A minibinder against the anti-sigma F factor

Target, the anti-sigma F factor from Eubacteriales: MRDKMRLTMNAIAENEYFARVTVAAFSAKMDPTMEELSDIKTAVSEAVTNAVVHGYDGKGGSVEIRAEIQDEWLEVEIEDEGIGMDDVELAMEPLYTSRPETNHAGMGFTFMEAFMDELEVTSTSGQGTKVKMRKKIERPAVLRSKKRSVR

Starting binder, 79 residues: MLRAYETEGGTIEIDVPPEGAPLEEILRFKRRALKQARSASQKLMVVKVADILRLRRRGLDPSWIDAAIEEKQERIRAL

Folding the sequences together gives this model.
Amino acid sequence: MRDKMRLTMNAIAENEYFARVTVAAFSAKMDPTMEELSDIKTAVSEAVTNAVVHGYDGKGGSVEIRAEIQDEWLEVEIEDEGIGMDDVELAMEPLYTSRPETNHAGMGFTFMEAFMDELEVTSTSGQGTKVKMRKKIERPAVLRSKKRSVR
Amino acid sequence: MLRAYETEGGTIEIDVPPEGAPLEEILRFKRRALKQARSASQKLMVVKVADILRLRRRGLDPSWIDAAIEEKQERIRAL
């Protein structure tokens, strides 16, 4: 199965709900479990919050959300044009803080890693940030049993 | 060391690295334990354990992690 979607919106806190519900609705055709749906929504929420708070400092700006289904894989990209970061690996450390408030970006990536199967972050200062996440949606045996009714 | 953690999503038993373990070993533990976790609360417990180990490894105070994890748990309940 293959499908894709693209959503462009303003990166403001009020739009975080719209983003996570839209990606969750797109993923519904993969027949995810409730836990898988919760994981997807949580990860999208963290990535959009990263764009809103760290990318644009709450002032808004363009954010693009791209989702793609290929077989059992959901891929979600969230890309902003905000301030970006020079050291992605350091920013992904939950231990990095010269200031506690900056540590939120590190915890956000930690949560994205916890709820998705793969995480890639690409960023350059002044050029925005792209977060790419992947999750394998596995069909449960119960659903396979229901589908065998044609015989 | 095998340890059991009770969460509202159920108990998870995970093989926790010793304190002072290299970062690479902590990250491998985190990856393995996250594959074992079934619920959001178990996943958050794994994150908490791993990040406490990472902070202690650097001589940093881990006490803020408990609050951060609890706040995330509450947000997940609201989703």

The site lay mostly on helices of the target. It combined a nonpolar patch (M107, F111, A114 and F115) and a loop (E93, P94 and L95) with charged residues that included R20, E35, D39, E46 and E113. The binder met it with three helices and its C-terminal residue. Every structure and binding outcome described here was predicted by computer, and none was measured. Each trial made one or more swaps in the best design so far, called the reference, and was judged against it.

Trial 1 made the swap K43Q in the binder's second helix, and predicted affinity was far lower. K43 had formed a salt bridge with the target's D39 and rested against F115, although it also lay near the positive K135. With glutamine, the binder could not be placed reliably on the target. The pairing with D39 was probably worth more than any relief from repulsion by K135.

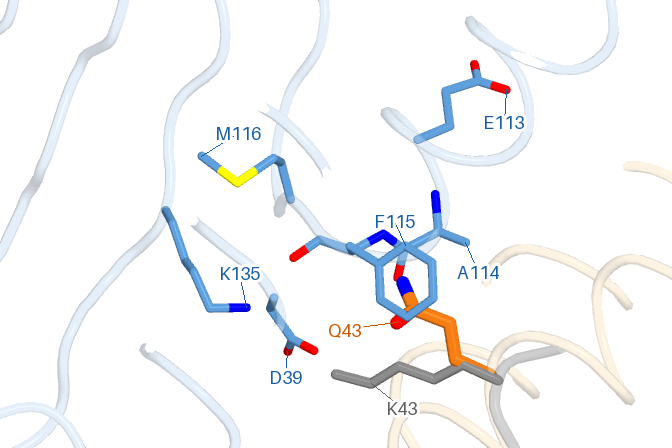
K43Q laid onto the reference pose, with the old side chain in gray, the new one in orange and target residues, including D39, F115 and K135, in blue. In every panel, a dashed line is a polar contact in that particular model; the text follows the consensus of the predictions, so the two can differ.

In trial 2, L79E at the binder's C-terminus was predicted to strengthen binding. Leucine had leaned on the target's R20, K41 and T42, whereas glutamate formed a salt bridge with R20. This polar, positively charged corner plausibly suited a polar side chain better. Elsewhere, binder W64 gained a contact with target Y96, while binder L55 and I76 lost theirs with target L95 and T42, respectively. The variant became the reference.

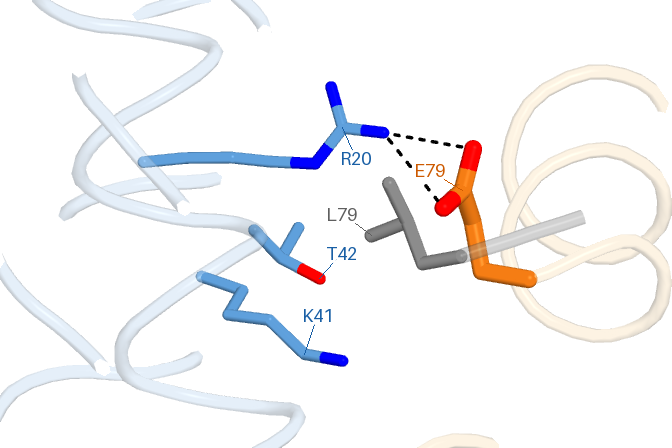
L79E with the target's R20, K41 and T42.

Trial 3 combined K30Y and L34I in the first helix with A40V in the second, and computed binding went down sharply. K30 had paired with the target's E113, L34 had sat against A114, and A40 had grazed E35 and F115. No dependable arrangement of the complex emerged. The loss of the lysine's charge or the two β-branched side chains in helices could have been responsible, but the swaps were not tested separately.

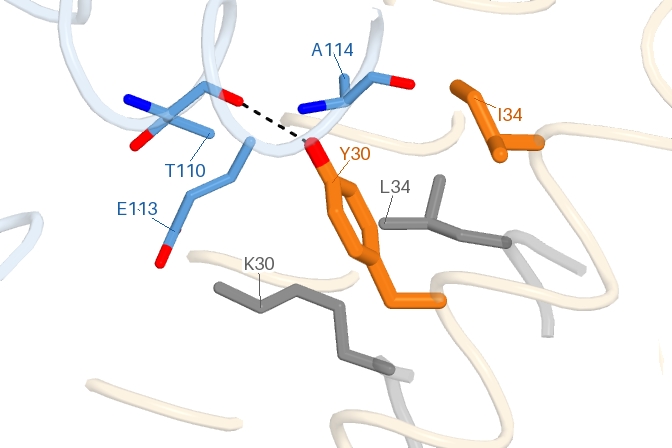
K30Y and L34I with the target's T110, E113 and A114.

L23M, in the first helix, was computed to be strongly unfavorable in trial 4. Leucine had made only slight contact with the target's E93, yet the methionine variant had no well-defined position on the target. So faint a contact does not explain the result.

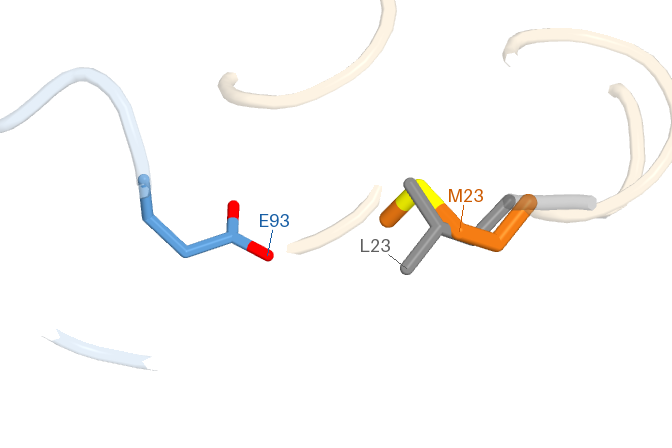
L23M laid onto the reference pose, near the target's E93.

Trial 5 placed A68Y in the third helix, and predicted affinity was lower. Alanine had just reached the target's M107 and F111, while tyrosine lay against A105 and F111. Binder L55 gained a contact and R75 a hydrogen bond, but binder W64 came away from target Y96 and M107. The large ring may have made room for itself at this neighbor's expense.

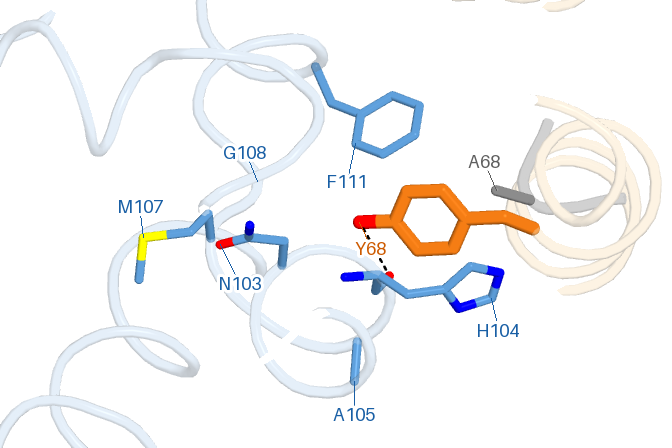
A68Y among target residues including A105, M107 and F111.

In trial 6, S39D in the loop before the second helix left computed binding about the same. Serine and aspartate both merely brushed the target's E35, perhaps too lightly for the added negative charge to matter. Binder L55 regained target L95, and binder W64 lost target P94 and Y96. The swap was not kept.

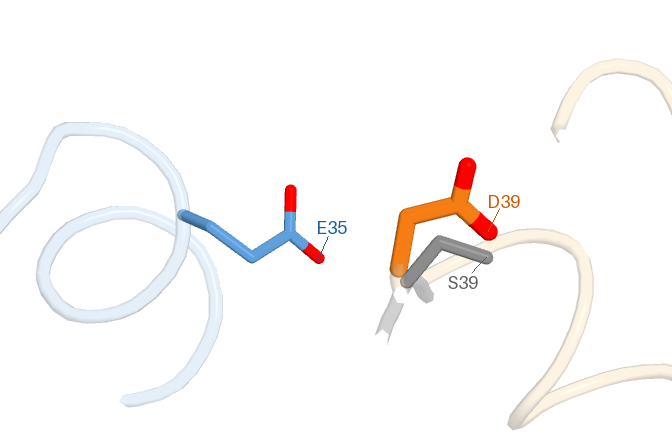
S39D beside the target's E35.

Trial 7 joined R54L in the second helix to W64F and I69W in the third, a set predicted to weaken binding greatly. R54 had formed a salt bridge with the target's E93 and touched P94, W64 had covered P94, L95, Y96 and M107, and I69 had met F111. The variant's placement was too uncertain to read contacts from. A lost charge pair, a smaller ring at 64 and crowding at 69 were all possible causes.

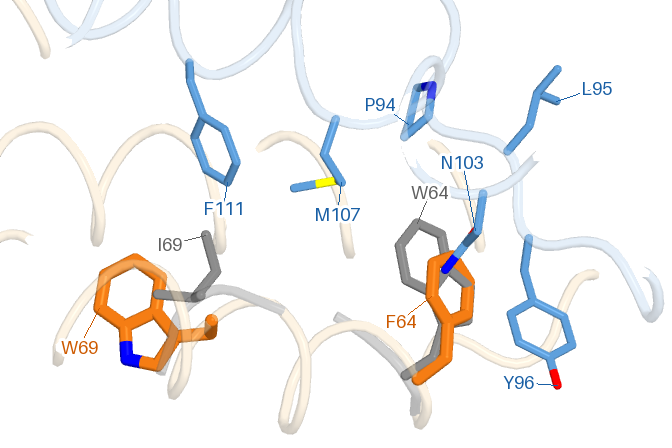
W64F and I69W laid onto the reference pose, with target residues including P94, L95, M107 and F111.

With A78R near the end of the third helix, in trial 8, computed binding went up. Neither alanine nor arginine kept up any contact with the target, so direct contacts do not account for the gain. Binder L55 and L60 both came against target L95, while binder W64 left target Y96, which may reflect a small shift in how the binder sat. A78R joined L79E in the reference.

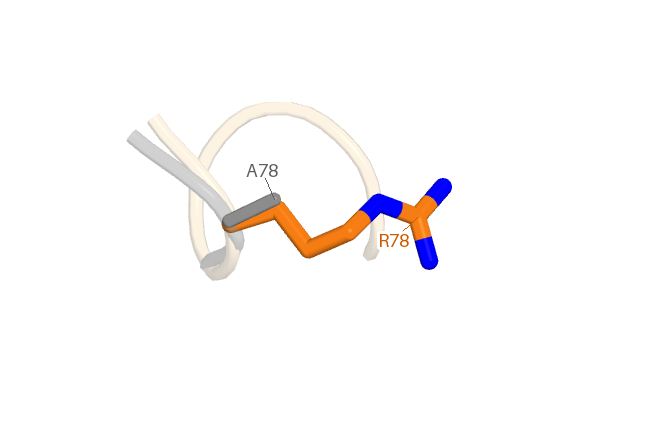
A78R, with no target residue near enough to be drawn.

Trial 9 tested D51S in the second helix, and predicted affinity was essentially unchanged. Aspartate had touched the target's P94 and hydrogen-bonded to T110, whereas serine only skimmed P94 and M107. The hydrogen bond apparently contributed little overall, as can happen when a charged group must shed water to form one. The reference kept D51.

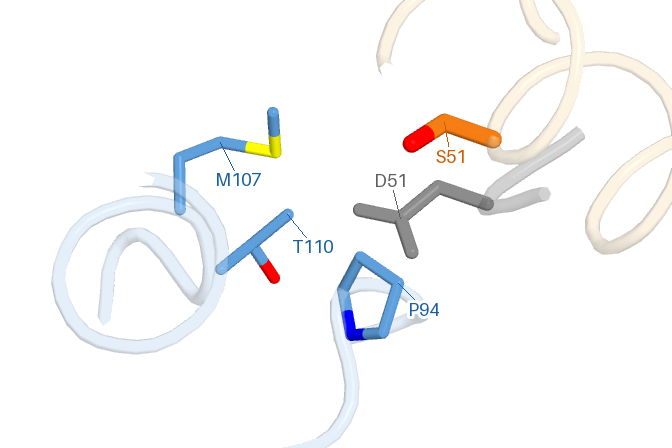
D51S with the target's P94, M107 and T110.

Trial 10 brought together D51S, K72M in the third helix and E79Q at the C-terminus, and the combination was computed to be favorable. S51 again made only light contacts. K72 had formed a salt bridge with the target's E46 and touched F111; methionine gave up the charge pair and nestled against T42, E46 and F111. E79 had by now been only marginally in touch with target R20, while glutamine hydrogen-bonded to S38 and T42. In addition, binder I65 reached target M107, and binder R75 gained a hydrogen bond to target S45 and a salt bridge with E46.

One reading is that R75 took over the pairing with E46 while methionine supplied a flexible, nonpolar surface beside F111. D51S had been neutral alone, but neither of the other swaps was isolated, so the gain belongs to the set. All three were carried into the new reference.

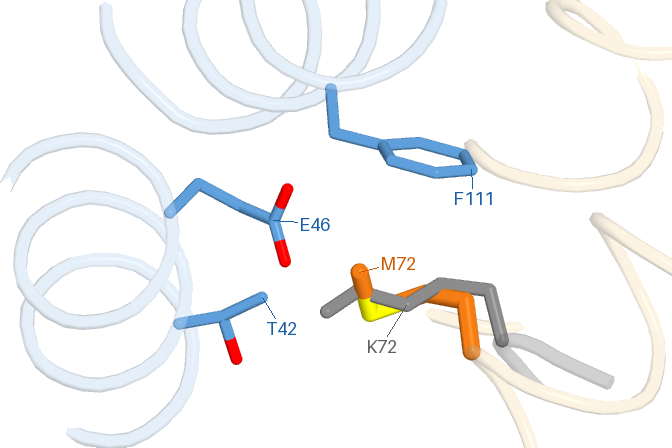
K72M with the target's T42, E46 and F111.

Q79S, in trial 11, made no appreciable difference to computed binding. The shorter serine lost glutamine's hydrogen bonds to the target's S38 and T42 and lay at the edge of contact with R20 and K41. Those bonds therefore seemed dispensable, at least with another polar residue in place. The reference retained Q79.

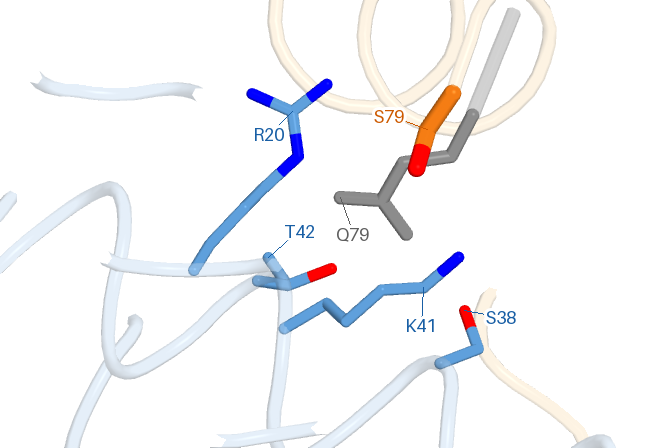
Q79S with the target's R20, S38, K41 and T42.

Trial 12 introduced M72D, and predicted affinity was much lower. Where methionine had spanned the target's T42, E46 and F111, aspartate kept the F111 contact but put a negative charge close to E46. Binder I76 also lost target F115, and binder Q79 lost its hydrogen bonds. Charge repulsion and a shorter reach probably combined to unsettle the end of the third helix.

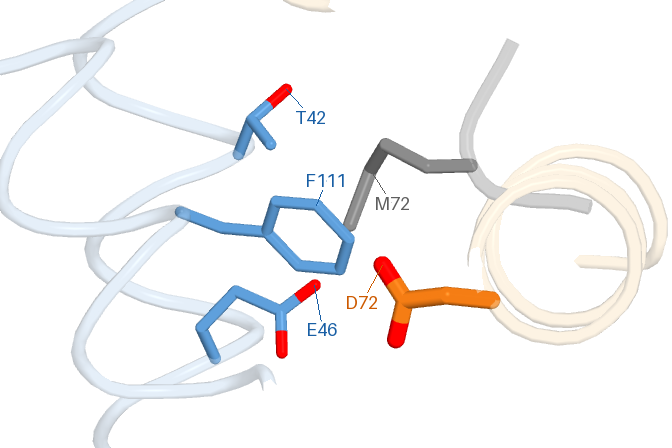
M72D with the target's T42, E46 and F111.

In trial 13, L55P in the second helix was predicted to weaken binding. Leucine had only a glancing contact with the target's L95, and proline had no lasting contact at all. Binder R58 lost its salt bridge with target E93, and binder W64 lost target P94 and M107, although binder I65 and A68 made new contacts. Proline lacks the backbone hydrogen that a helix uses for bonding, so a local distortion is a likely explanation.

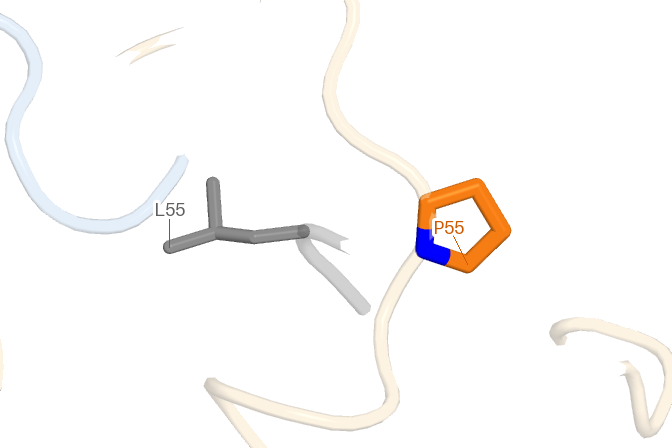
L55P, with the old binder laid onto the new pose and no target residue near enough to be drawn.

Computed binding held about level with W64Q, the third-helix swap of trial 14. Tryptophan had stretched across the target's P94, L95, N103 and M107. Glutamine touched only L95, which binder I65 now reached as well. The broad footprint of the ring seemed to be worth less than its size suggested. W64 stayed in the reference.

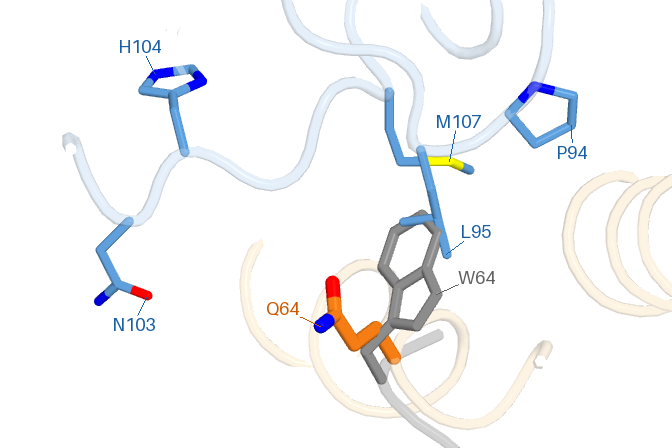
W64Q with target residues including P94, L95, N103 and M107.

Trial 15 made the swap R75Q in the third helix, and computed binding went down. Glutamine preserved the hydrogen bond to the target's S45 but could not replace arginine's salt bridge with E46. As no other contacts changed, the result suggested that a positive partner for E46 was valuable.

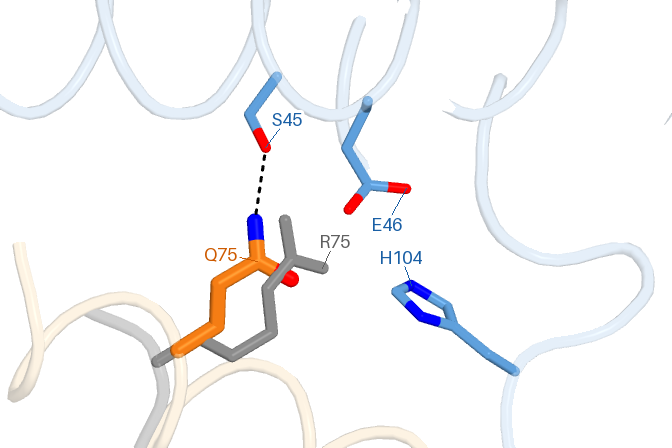
R75Q with the target's S45, E46 and H104.

Trial 16 combined S51V in the second helix, L60I in the following loop and M72V in the third helix, and predicted affinity was far lower. V51 sat more firmly against the target's P94 and M107 than serine had, and I60 grazed L95, where leucine had made no consistent contact. V72 kept target F111 but lost T42 and E46. Binder A40 lost its backbone hydrogen bond to target E35, and binder W64 and I76 lost target P94 and F115, respectively. Valine is short and poorly suited to helices, which may have mattered at either position, but no single swap can be blamed.

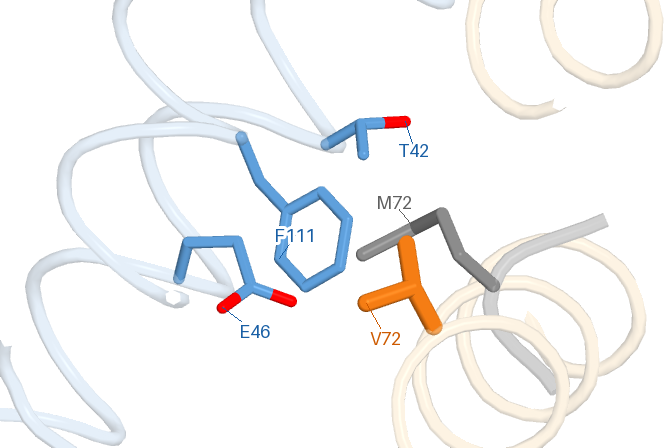
M72V with the target's T42, E46 and F111.

M72E was computed to be unfavorable in trial 17. Like methionine, glutamate lay against the target's E46 and F111, but it missed T42 and brought a like charge next to E46. Binder R75 gained a hydrogen bond to target T49, while binder A40, R58 and Q79 lost polar links to target E35, E93 and S38, respectively. The penalty was smaller than with aspartate, possibly because the longer side chain preserved more of the packing.

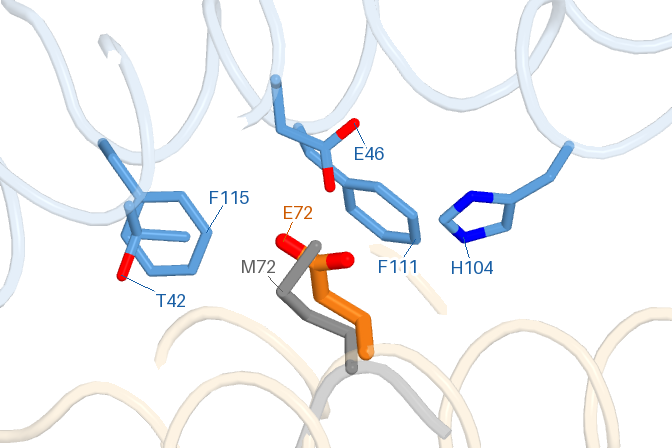
M72E with target residues including T42, E46 and F111.

In trial 18, K43W in the second helix was predicted to weaken binding severely. The swap removed the lysine that paired with the target's D39 and lay on F115, and no trustworthy model of the complex resulted. Since a large aromatic residue fared as poorly as polar glutamine, the missing positive charge was the most likely common cause.

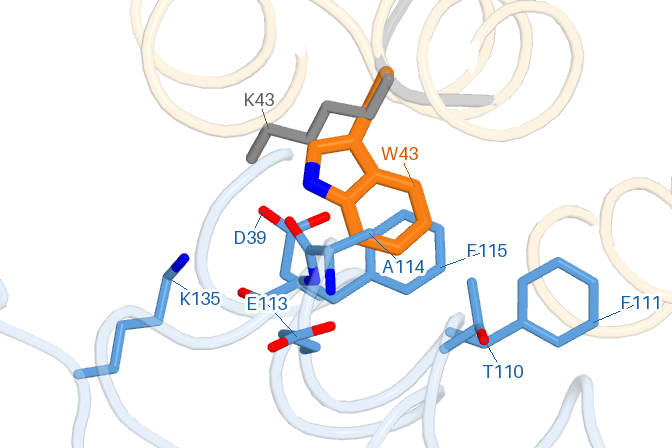
K43W laid onto the reference pose, with target residues including D39, F115 and K135.

The best design overall was the one from trial 10. It differed from the start by D51S, K72M, A78R and L79Q, its predicted affinity was far higher, and its interface was modelled with confidence.

Final binder: MLRAYETEGGTIEIDVPPEGAPLEEILRFKRRALKQARSASQKLMVVKVASILRLRRRGLDPSWIDAAIEEMQERIRRQ

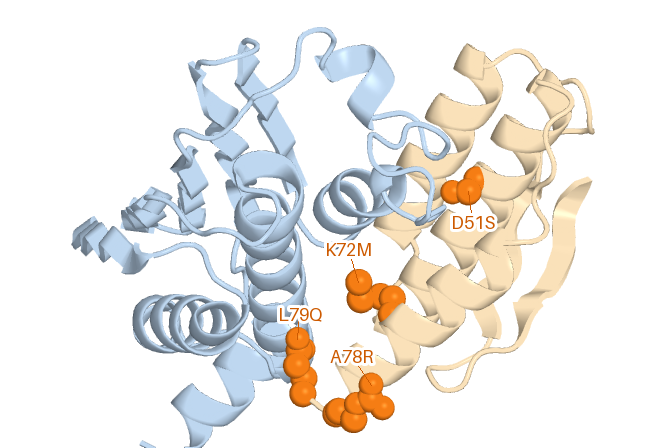
The whole final complex, with the target in pale blue, the binder in pale orange and the side chains that differ from the start as orange spheres.

The predictions favor a binder that covers the target's nonpolar patch and offers positive side chains to the acidic residues around it. The best evidence for the charges came from binder K43, facing target D39, and binder R75, facing target E46. Binder K30 paired with target E113, and binder R54 and R58 with target E93, although none of these was tested alone. The nonpolar cover came from binder L34, L44, I65, I69 and I76, over target M107, F111, A114 and F115. At binder position 72 the predictions favor a long, uncharged side chain such as methionine, and at 79 a polar one. Arginine was preferred to alanine at 78 for no clear reason, while 51 accepted aspartate or serine and 64 tryptophan or glutamine.

They disfavor removing the charge at binder position 43 or 75, placing an acid at 72 next to the target's E46, putting proline in the helix at 55 and adding a bulky ring at 68. Even the mild-looking L23M was computed to be costly, so a position with little target contact should not be assumed free to change.